Mutational analysis of a minibinder against a Ferrovibrio HIT family protein

The target is a HIT (histidine triad) family protein from Ferrovibrio sp., and the sequence used may represent one domain of it. The site lies mainly near its N-terminus, where a helix leads through a loop into a strand.

Target sequence: MTGLPHDDGCIFCKIVKGEALSFKVYEDDLSFAIMDINPFNHGHTLVLSKGHYTNLHEANEDAVAAVARTAKKIAAAVVDAVPNDGVNIVQANGPGAAQSVQHYHLHILPRRLGDNAKLNWSLTPGDHEIIAKQAADIRARL

Starting binder, 86 residues: GPSEPKYEISPEELQELLKKASEEFIKLYKENGLEPPKDLERDEEKGEYSPWFVEMVKKYYQNFGEDAIPKLKKMAKANIEFEKSR

Predicted structure:
Amino acid sequence: MTGLPHDDGCIFCKIVKGEALSFKVYEDDLSFAIMDINPFNHGHTLVLSKGHYTNLHEANEDAVAAVARTAKKIAAAVVDAVPNDGVNIVQANGPGAAQSVQHYHLHILPRRLGDNAKLNWSLTPGDHEIIAKQAADIRARL
Amino acid sequence: GPSEPKYEISPEELQELLKKASEEFIKLYKENGLEPPKDLERDEEKGEYSPWFVEMVKKYYQNFGEDAIPKLKKMAKANIEFEKSR
Repeated sequence: MTGLPHDDGCIFCKIVKGEALSFKVYEDDLSFAIMDINPFNHGHTLVLSKGHYTNLHEANEDAVAAVARTAKKIAAAVVDAVPNDGVNIVQANGPGAAQSVQHYHLHILPRRLGDNAKLNWSLTPGDHEIIAKQAADIRARL
Repeated sequence: GPSEPKYEISPEELQELLKKASEEFIKLYKENGLEPPKDLERDEEKGEYSPWFVEMVKKYYQNFGEDAIPKLKKMAKANIEFEKSR
């Protein structure tokens, strides 16, 4: 707990410190899991970094890795515990992705065929020239 | 989609509900040998509860009415069980 970034005004930081109520599911040195109390579907679970990072871009790699490992563990438990036809792992980074809490986390969302989640998008054939250029542009920035 | 509260609560009623919830949950933690979350306590200097606690209690009442406290108590009990199992 000591040595990790912290923000006294962050509700997730308060939850990690035990200063705010939550339905705790899991905790280790770098990660923390709680139930979402405003769930989209039954079993909606959140996996947080223990340290305070605004989003993916600010989080260090150890925090990202810890959250990912915990998400795998928790998702397996959730799909065993709750009726489902699959599961999404969703992360919002920035206002365009509708990030509401400015503390690095991801959502585990149990899904049922025909549910109201708006995560199923249409696929269309891409323009291969544009795709090739975008691929090159991305490679140049790695 | 559109969402509307099932139950309305006045500011005065909300303060009474917050006090009741605070006292019940603090007692529950202490009876189990645990430190209560600090957001359950009213800030002595400001005379206010934390915004998180207020929002949680208000939202639960708006959706569940008189069942709000029992439902939030289940959260406190589940948290206590988790802490005791560590």

All structures and outcomes described here are computed predictions, and none is a measurement. Each trial mutates the incumbent, the best design so far, and is compared with it. Target residues are always marked as such, and all others belong to the binder.

1. As a result of E to P at position 4, N to Q at position 79 and E to D at position 83, predicted affinity is lost. Position 4 lies in a loop and the others in helix 3. Neither this variant nor the starting design docks convincingly, so contacts cannot explain the decline. The starting design remains the incumbent.

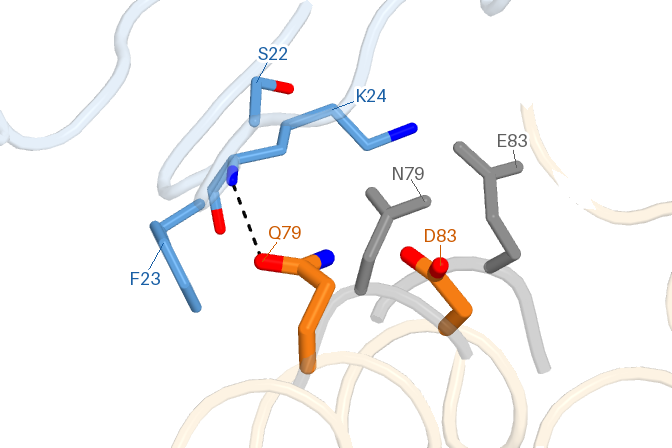
Mutations N79Q and E83D near target S22, F23 and K24, with old side chains in gray, new ones in orange and target residues in blue. Only one of the repeated predictions is pictured each time, with dashes for its possible hydrogen bonds; only those that persist from model to model count as bonds in the text.

2. W to D at position 52 is worth a look, because it greatly improves predicted binding. The binder now adopts a well-defined pose, in which D52, in helix 2, rests against target I11 and forms a salt bridge with target K14. A small carboxylate plausibly suits this positively charged spot better than a bulky indole. The mutation is carried forward.

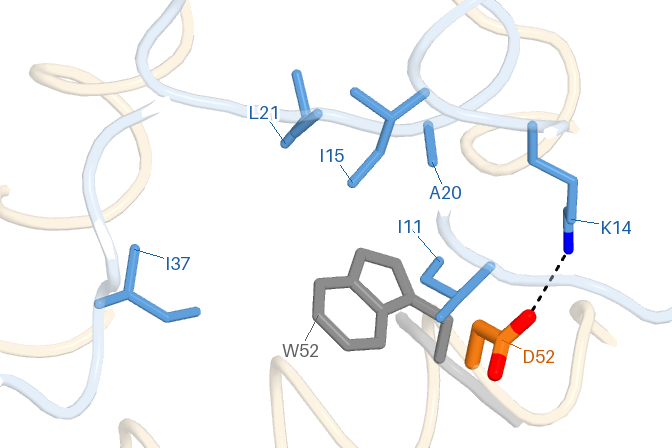
Mutation W52D with target I11, K14, I15, A20, L21 and I37.

3. I would call E to W at position 83 a heavy loser for predicted binding. This helix 3 residue exchanges its salt bridge with target K24 for packing against target G18, K24 and F32. N79 gains contacts, but F25 leaves target L21 and P37 leaves target A20. The large ring may disturb the overall fit as well as removing a charge pair. E83 is retained.

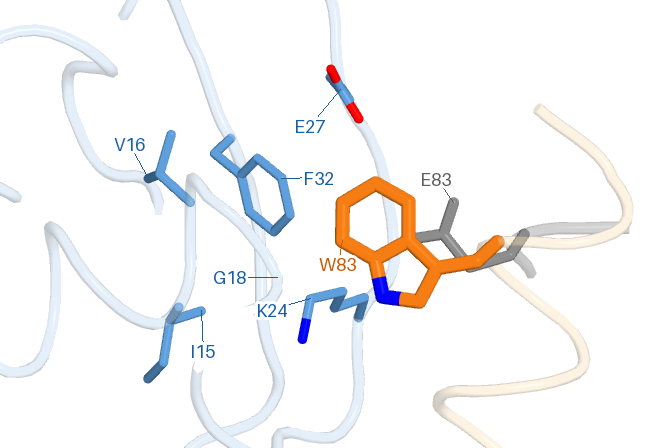
Mutation E83W with target I15, V16, G18, K24, E27 and F32.

4. K to V at position 74 probably leaves the binder holding the target more tightly, according to the prediction. In helix 3, K74 only grazes target F23, whereas V74 packs against it. A compact nonpolar group seems a better neighbour for the aromatic ring, even though F25 loses its packing with target L21. This variant becomes the incumbent.

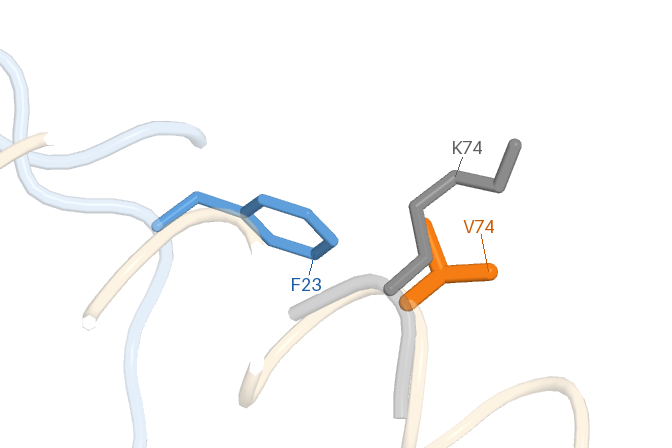
Mutation K74V with target F23.

5. With P to S at position 37 and F to D at position 82, computed affinity falls steeply. Previously, the loop residue P37 lies against target E19 and A20, while F82 in helix 3 covers target K24, V25 and Y26. The variant has no reliable pose. Both mutations replace nonpolar rings with small polar groups, so either could be responsible, and neither is kept.

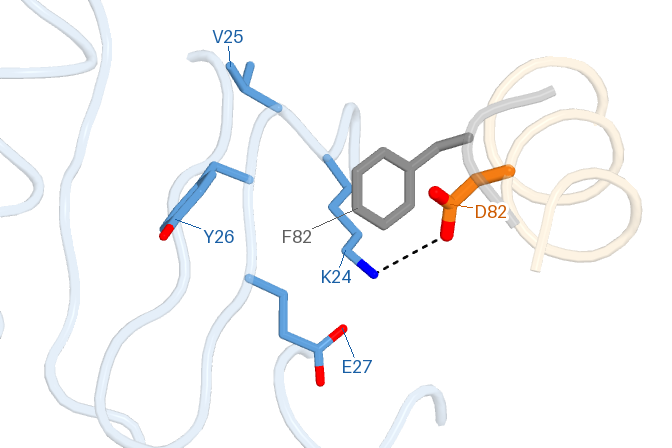
Mutation F82D with target K24, V25, Y26 and E27.

6. D to P at position 39 merits attention because it severely impairs modelled binding. The loop residue D39 forms a salt bridge with target K14 and a backbone hydrogen bond with target E19, and packs against target E19 and A20. P39 keeps only the packing with target E19, and Y29 and P37 also lose contacts. Proline lacks an amide hydrogen and restricts the backbone, which likely disrupts the pairing of the binder and target loops. D39 stays.

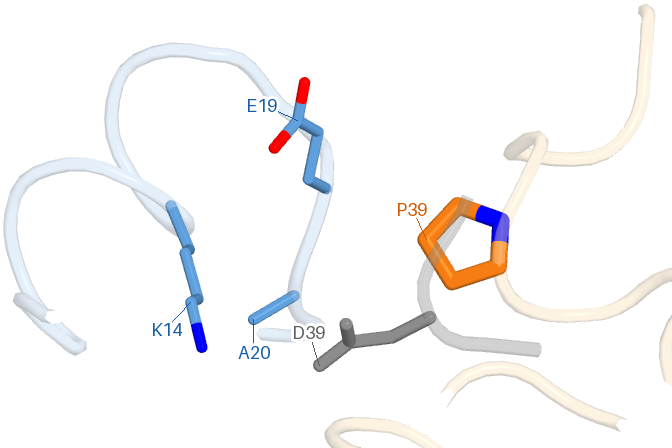
Mutation D39P with target K14, E19 and A20.

7. I would call the combination of K to M at position 38, D to E at position 39 and M to I at position 75 a large predicted loss. In the loop, M38 gives up the packing with target E19, and E39 makes neither the salt bridge nor the backbone bond of D39. In helix 3, M75 spans target L21, S22, F23 and I37, but the shorter, branched I75 misses target I37. The damage cannot be apportioned, and all three mutations are discarded.

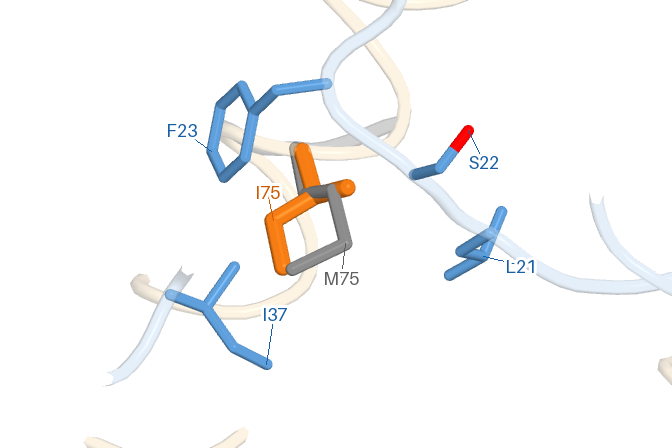
Mutation M75I with target L21, S22, F23 and I37.

8. Together, D to F at position 52, M to Y at position 56 and E to Q at position 83 are expected to leave the binder much more loosely attached. F52 packs against target I11 and K14 but cannot form a salt bridge, and neutral Q83 scarcely meets target K24. Y56, in helix 2, keeps the packing with target L21 and adds a hydrogen bond to its backbone. The lost charge pairs may outweigh that gain, although no mutation is isolated. The incumbent stands.

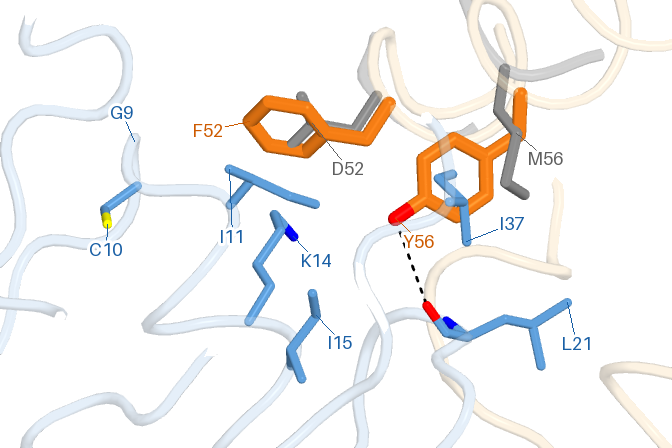
Mutations D52F and M56Y with target G9, C10, I11, K14, I15, L21 and I37.

9. As a result of R to K at position 86, predicted affinity is essentially neither gained nor lost. Either side chain at the C-terminus forms a salt bridge with target E27, suggesting that positive charge is sufficient. M75 loses contact with target I37 without evident cost. R86 is retained.

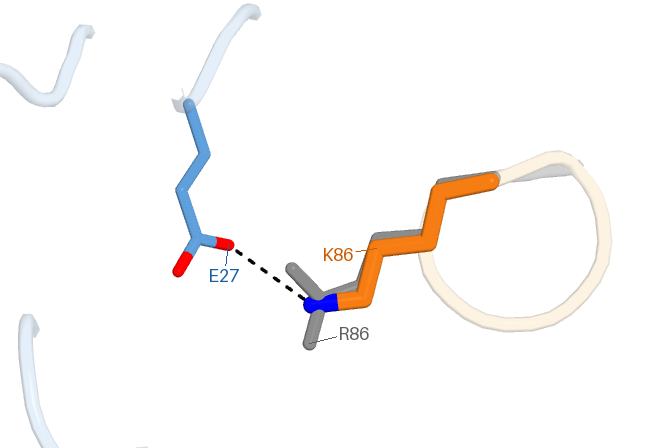
Mutation R86K with target E27.

10. The pairing of F to L at position 25 with K to Y at position 38 is worth examining, because it impairs predicted binding. In helix 1, L25 skims target L21 just as F25 does, and Y38 still packs against target E19, though without a complementary charge. Y60 gains contact with target I37 as M75 loses it, and N79 leaves target K24. These shifts identify no clear cause, and the pair is dropped.

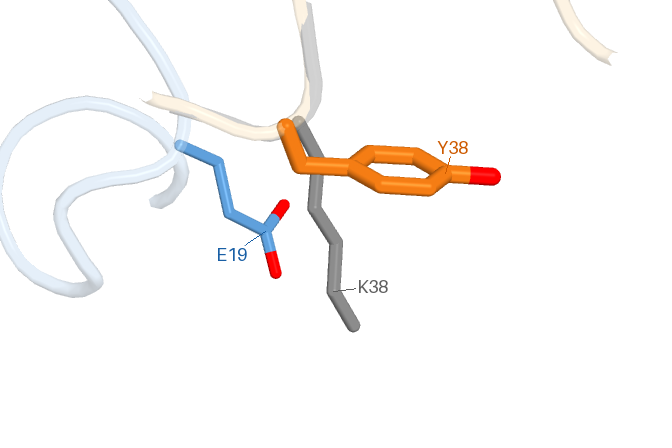
Mutation K38Y with target E19.

11. I would count S to E at position 50 with M to L at position 75 as a major setback for modelled binding. The loop residue S50 hardly reaches target K14, whereas E50 forms a salt bridge with it. However, L75 misses target I37, P37 leaves target A20, and K38 leaves target E19. The added charge pair apparently cannot offset the altered packing, and the incumbent is unchanged.

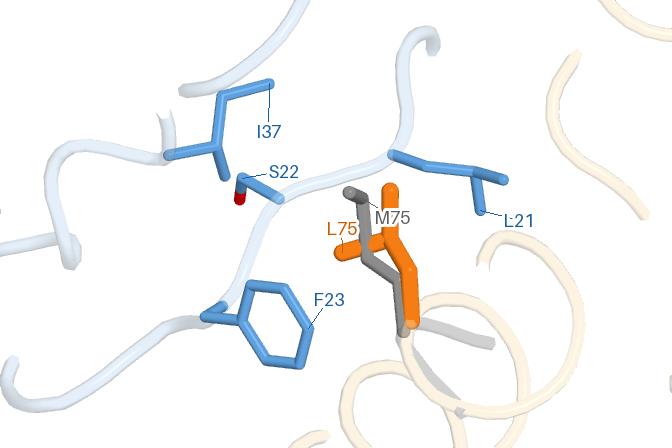
Mutation M75L with target L21, S22, F23 and I37.

12. L to K at position 40 with M to L at position 75 probably leaves the binder gripping far less tightly in the model. K40 preserves the loop's contact with target L21 but brings a charge to a nonpolar surface. L75 again misses target I37, while Y29 and P37 lose their packing. The recurrence casts suspicion on L75 without isolating it. Neither mutation is kept.

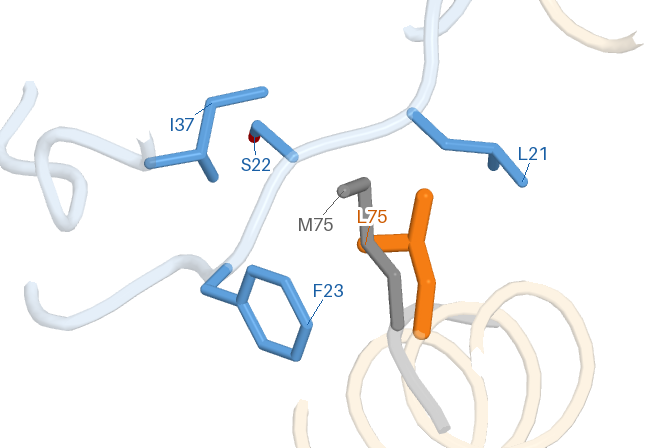
Mutation M75L with target L21, S22, F23 and I37.

13. As a result of Y to H at position 29 and M to L at position 56, predicted affinity is gained. Both positions give up packing against target L21: H29, in helix 1, only brushes it, and L56 lightly touches target I37 instead. A76 and N79 now pack against target L21, and N79 hydrogen-bonds to target K24 as the E83 salt bridge disappears. Helix 3 may be seated more favourably, but neither mutation can be credited alone. Both are carried forward.

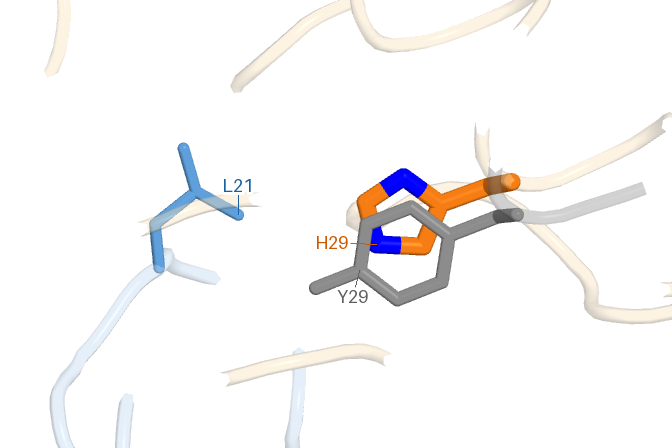
Mutation Y29H with target L21.

14. M to F at position 75 deserves a look, because it sharply impairs computed binding. F75 contacts the same target residues as M75, including target I37, and E83 regains its salt bridge, but V74 loses its packing with target F23. Reach alone is therefore unlikely to explain the preference for methionine. Its flexible, unbranched chain may fit where rigid or branched groups do not. M75 stays.

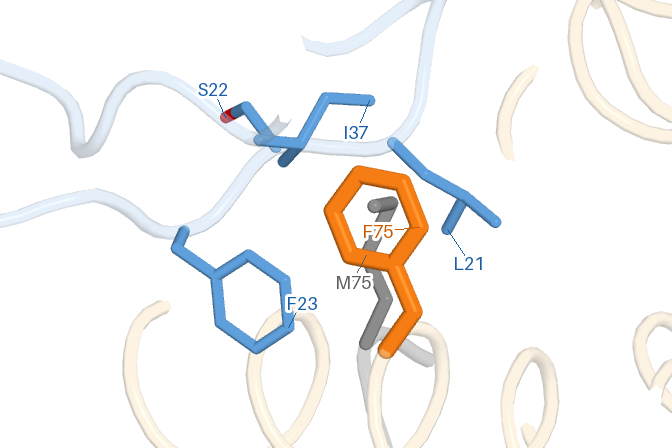
Mutation M75F with target L21, S22, F23 and I37.

15. I would call F to G at position 25, L to M at position 40 and M to F at position 75 a decidedly losing set for predicted binding. G25 has no persistent target contact, while M40 still packs against target L21. V74 again leaves target F23, and A76 leaves target L21. Since F75 alone produces a large decline, little can be concluded about its companions. The set is discarded.

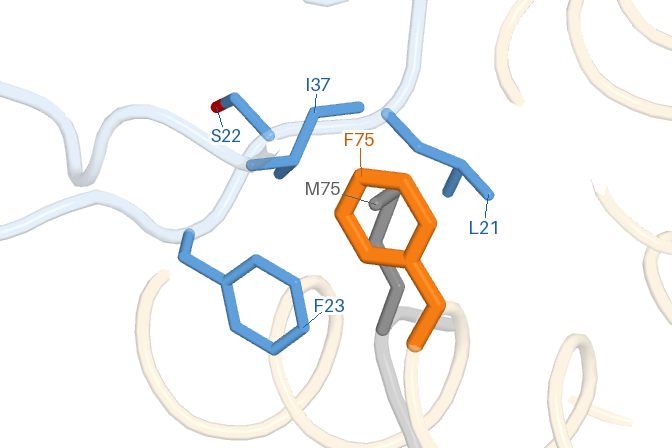
Mutation M75F with target L21, S22, F23 and I37.

16. D to M at position 39 with A to S at position 78 is expected to leave the binder attached about as tightly as before. M39 loses the salt bridge with target K14 but keeps the backbone bond with target E19 and packs against target A20 and L21. In helix 3, S78 meets target F23 as A78 does. Set beside P39 and E39, which both lose the backbone bond, this suggests that main-chain pairing matters more here than charge. The incumbent is retained.

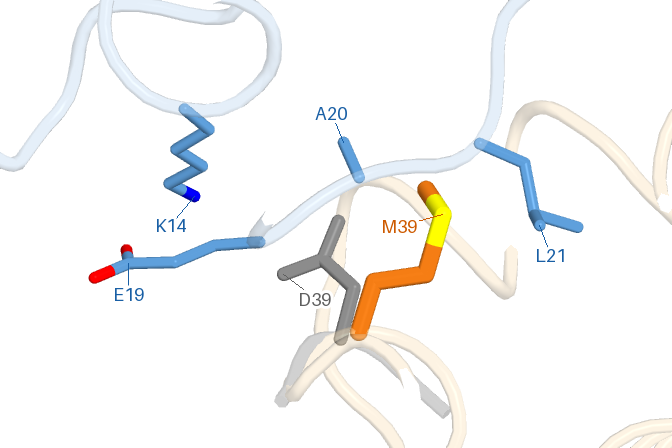
Mutation D39M with target K14, E19, A20 and L21.

17. When R to K at position 86 is applied to the present incumbent, predicted affinity is virtually unchanged. The salt bridge with target E27 persists, as in trial 9, supporting the view that either basic residue serves. R86 remains.

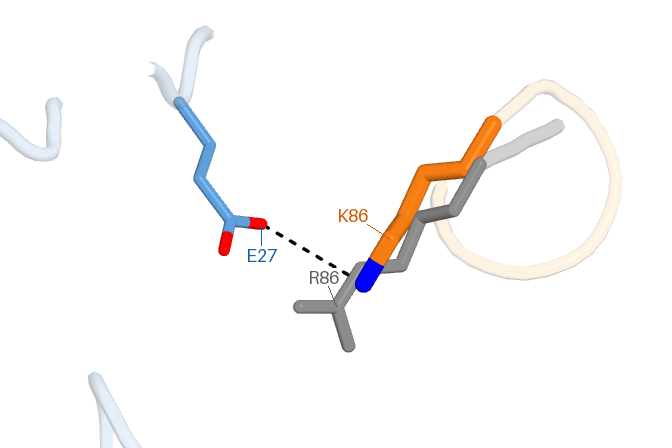
Mutation R86K with target E27.

18. The combination of H to F at position 29, K to Q at position 59 and A to S at position 78 is worth a look, because it improves predicted binding. F29 restores packing against target L21, S78 preserves the contact with target F23, and position 59 in helix 2 has no lasting target contact before or after. A76 and N79 leave target L21, N79 shifts its hydrogen bond from target K24 to the backbone of target S22, and E83 again pairs with target K24. The nonpolar ring of F29 is a plausible contributor, but is not tested alone. All three mutations are carried forward.

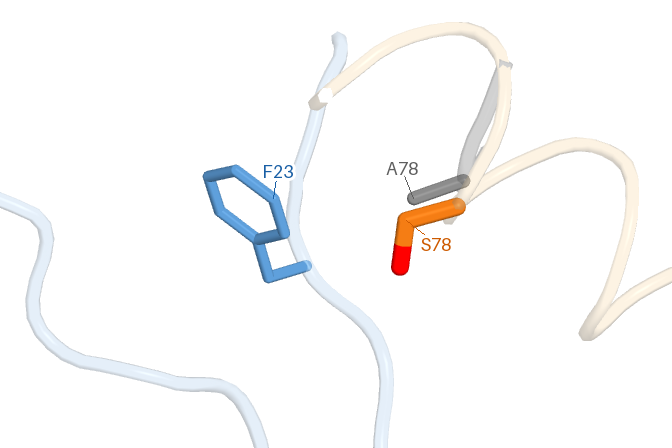
Mutation A78S with target F23.

19. I would call K to I at position 38 a severe loss for modelled binding. In the incumbent, K38 packs against target E19 and forms a backbone hydrogen bond with it, whereas I38 lies against target A20. D39 also loses its contacts with target E19 and K14, despite new packing by P37 and A76 on target L21. Since variants carrying M38 or Y38 also decline, a long, positive side chain may help align this loop with the target glutamate. K38 is retained.

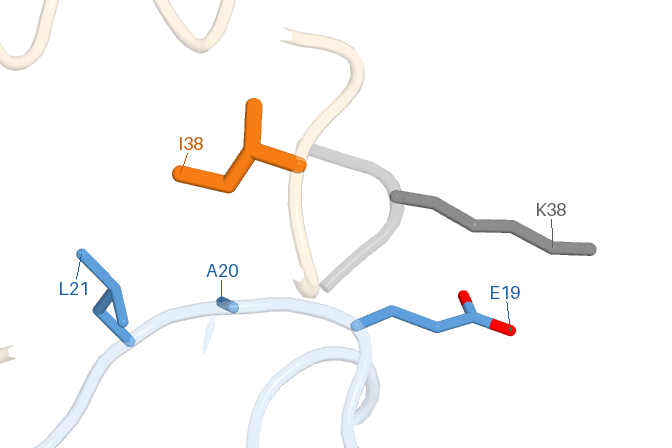
Mutation K38I with target E19, A20 and L21.

The best design overall is that of trial 18, which has a confidently modelled interface and is predicted to bind far better than the starting design. It carries F29, D52, L56, Q59, V74 and S78 as changes from the start.

Final binder: GPSEPKYEISPEELQELLKKASEEFIKLFKENGLEPPKDLERDEEKGEYSPDFVELVKQYYQNFGEDAIPKLKVMAKSNIEFEKSR

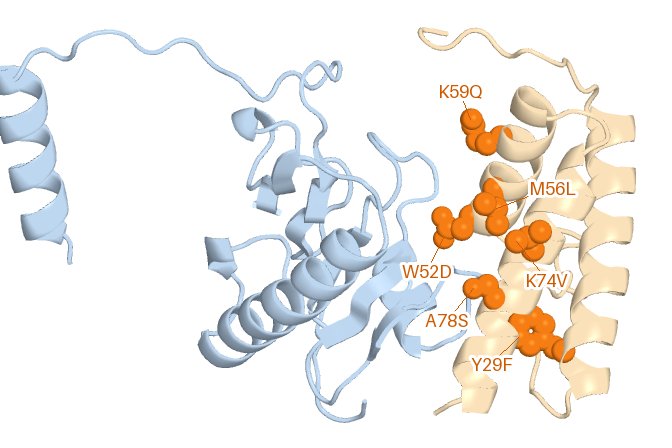
The final complex, with the target in pale blue, the binder in pale orange and side chains that differ from the start as orange spheres.

The predictions favour a nonpolar centre flanked by complementary charges. At the centre, flexible M75 spans target L21, S22, F23 and I37, while F29 and L40 pack against target L21. Target F23 is served by nonpolar V74 and a small residue, alanine or serine, at position 78. N79 hydrogen-bonds to the backbone of target S22, and aromatic F82 covers target K24, V25 and Y26, although its contribution is not isolated. The loop from P37 to D39 follows target E19 and A20, with lysine preferred at position 38 and backbone hydrogen bonding apparently more important than charge at position 39. Around the edge, the predictions favour aspartate at position 52 for target K14, glutamate at position 83 for target K24, and either arginine or lysine at position 86 for target E27.

They disfavour proline at position 39, isoleucine at position 38, phenylalanine at position 75 and bulky aromatics at positions 52 and 83. Branched residues at position 75, and the paired replacement of P37 and F82 with small polar residues, also warrant caution, though that evidence comes only from combined mutations.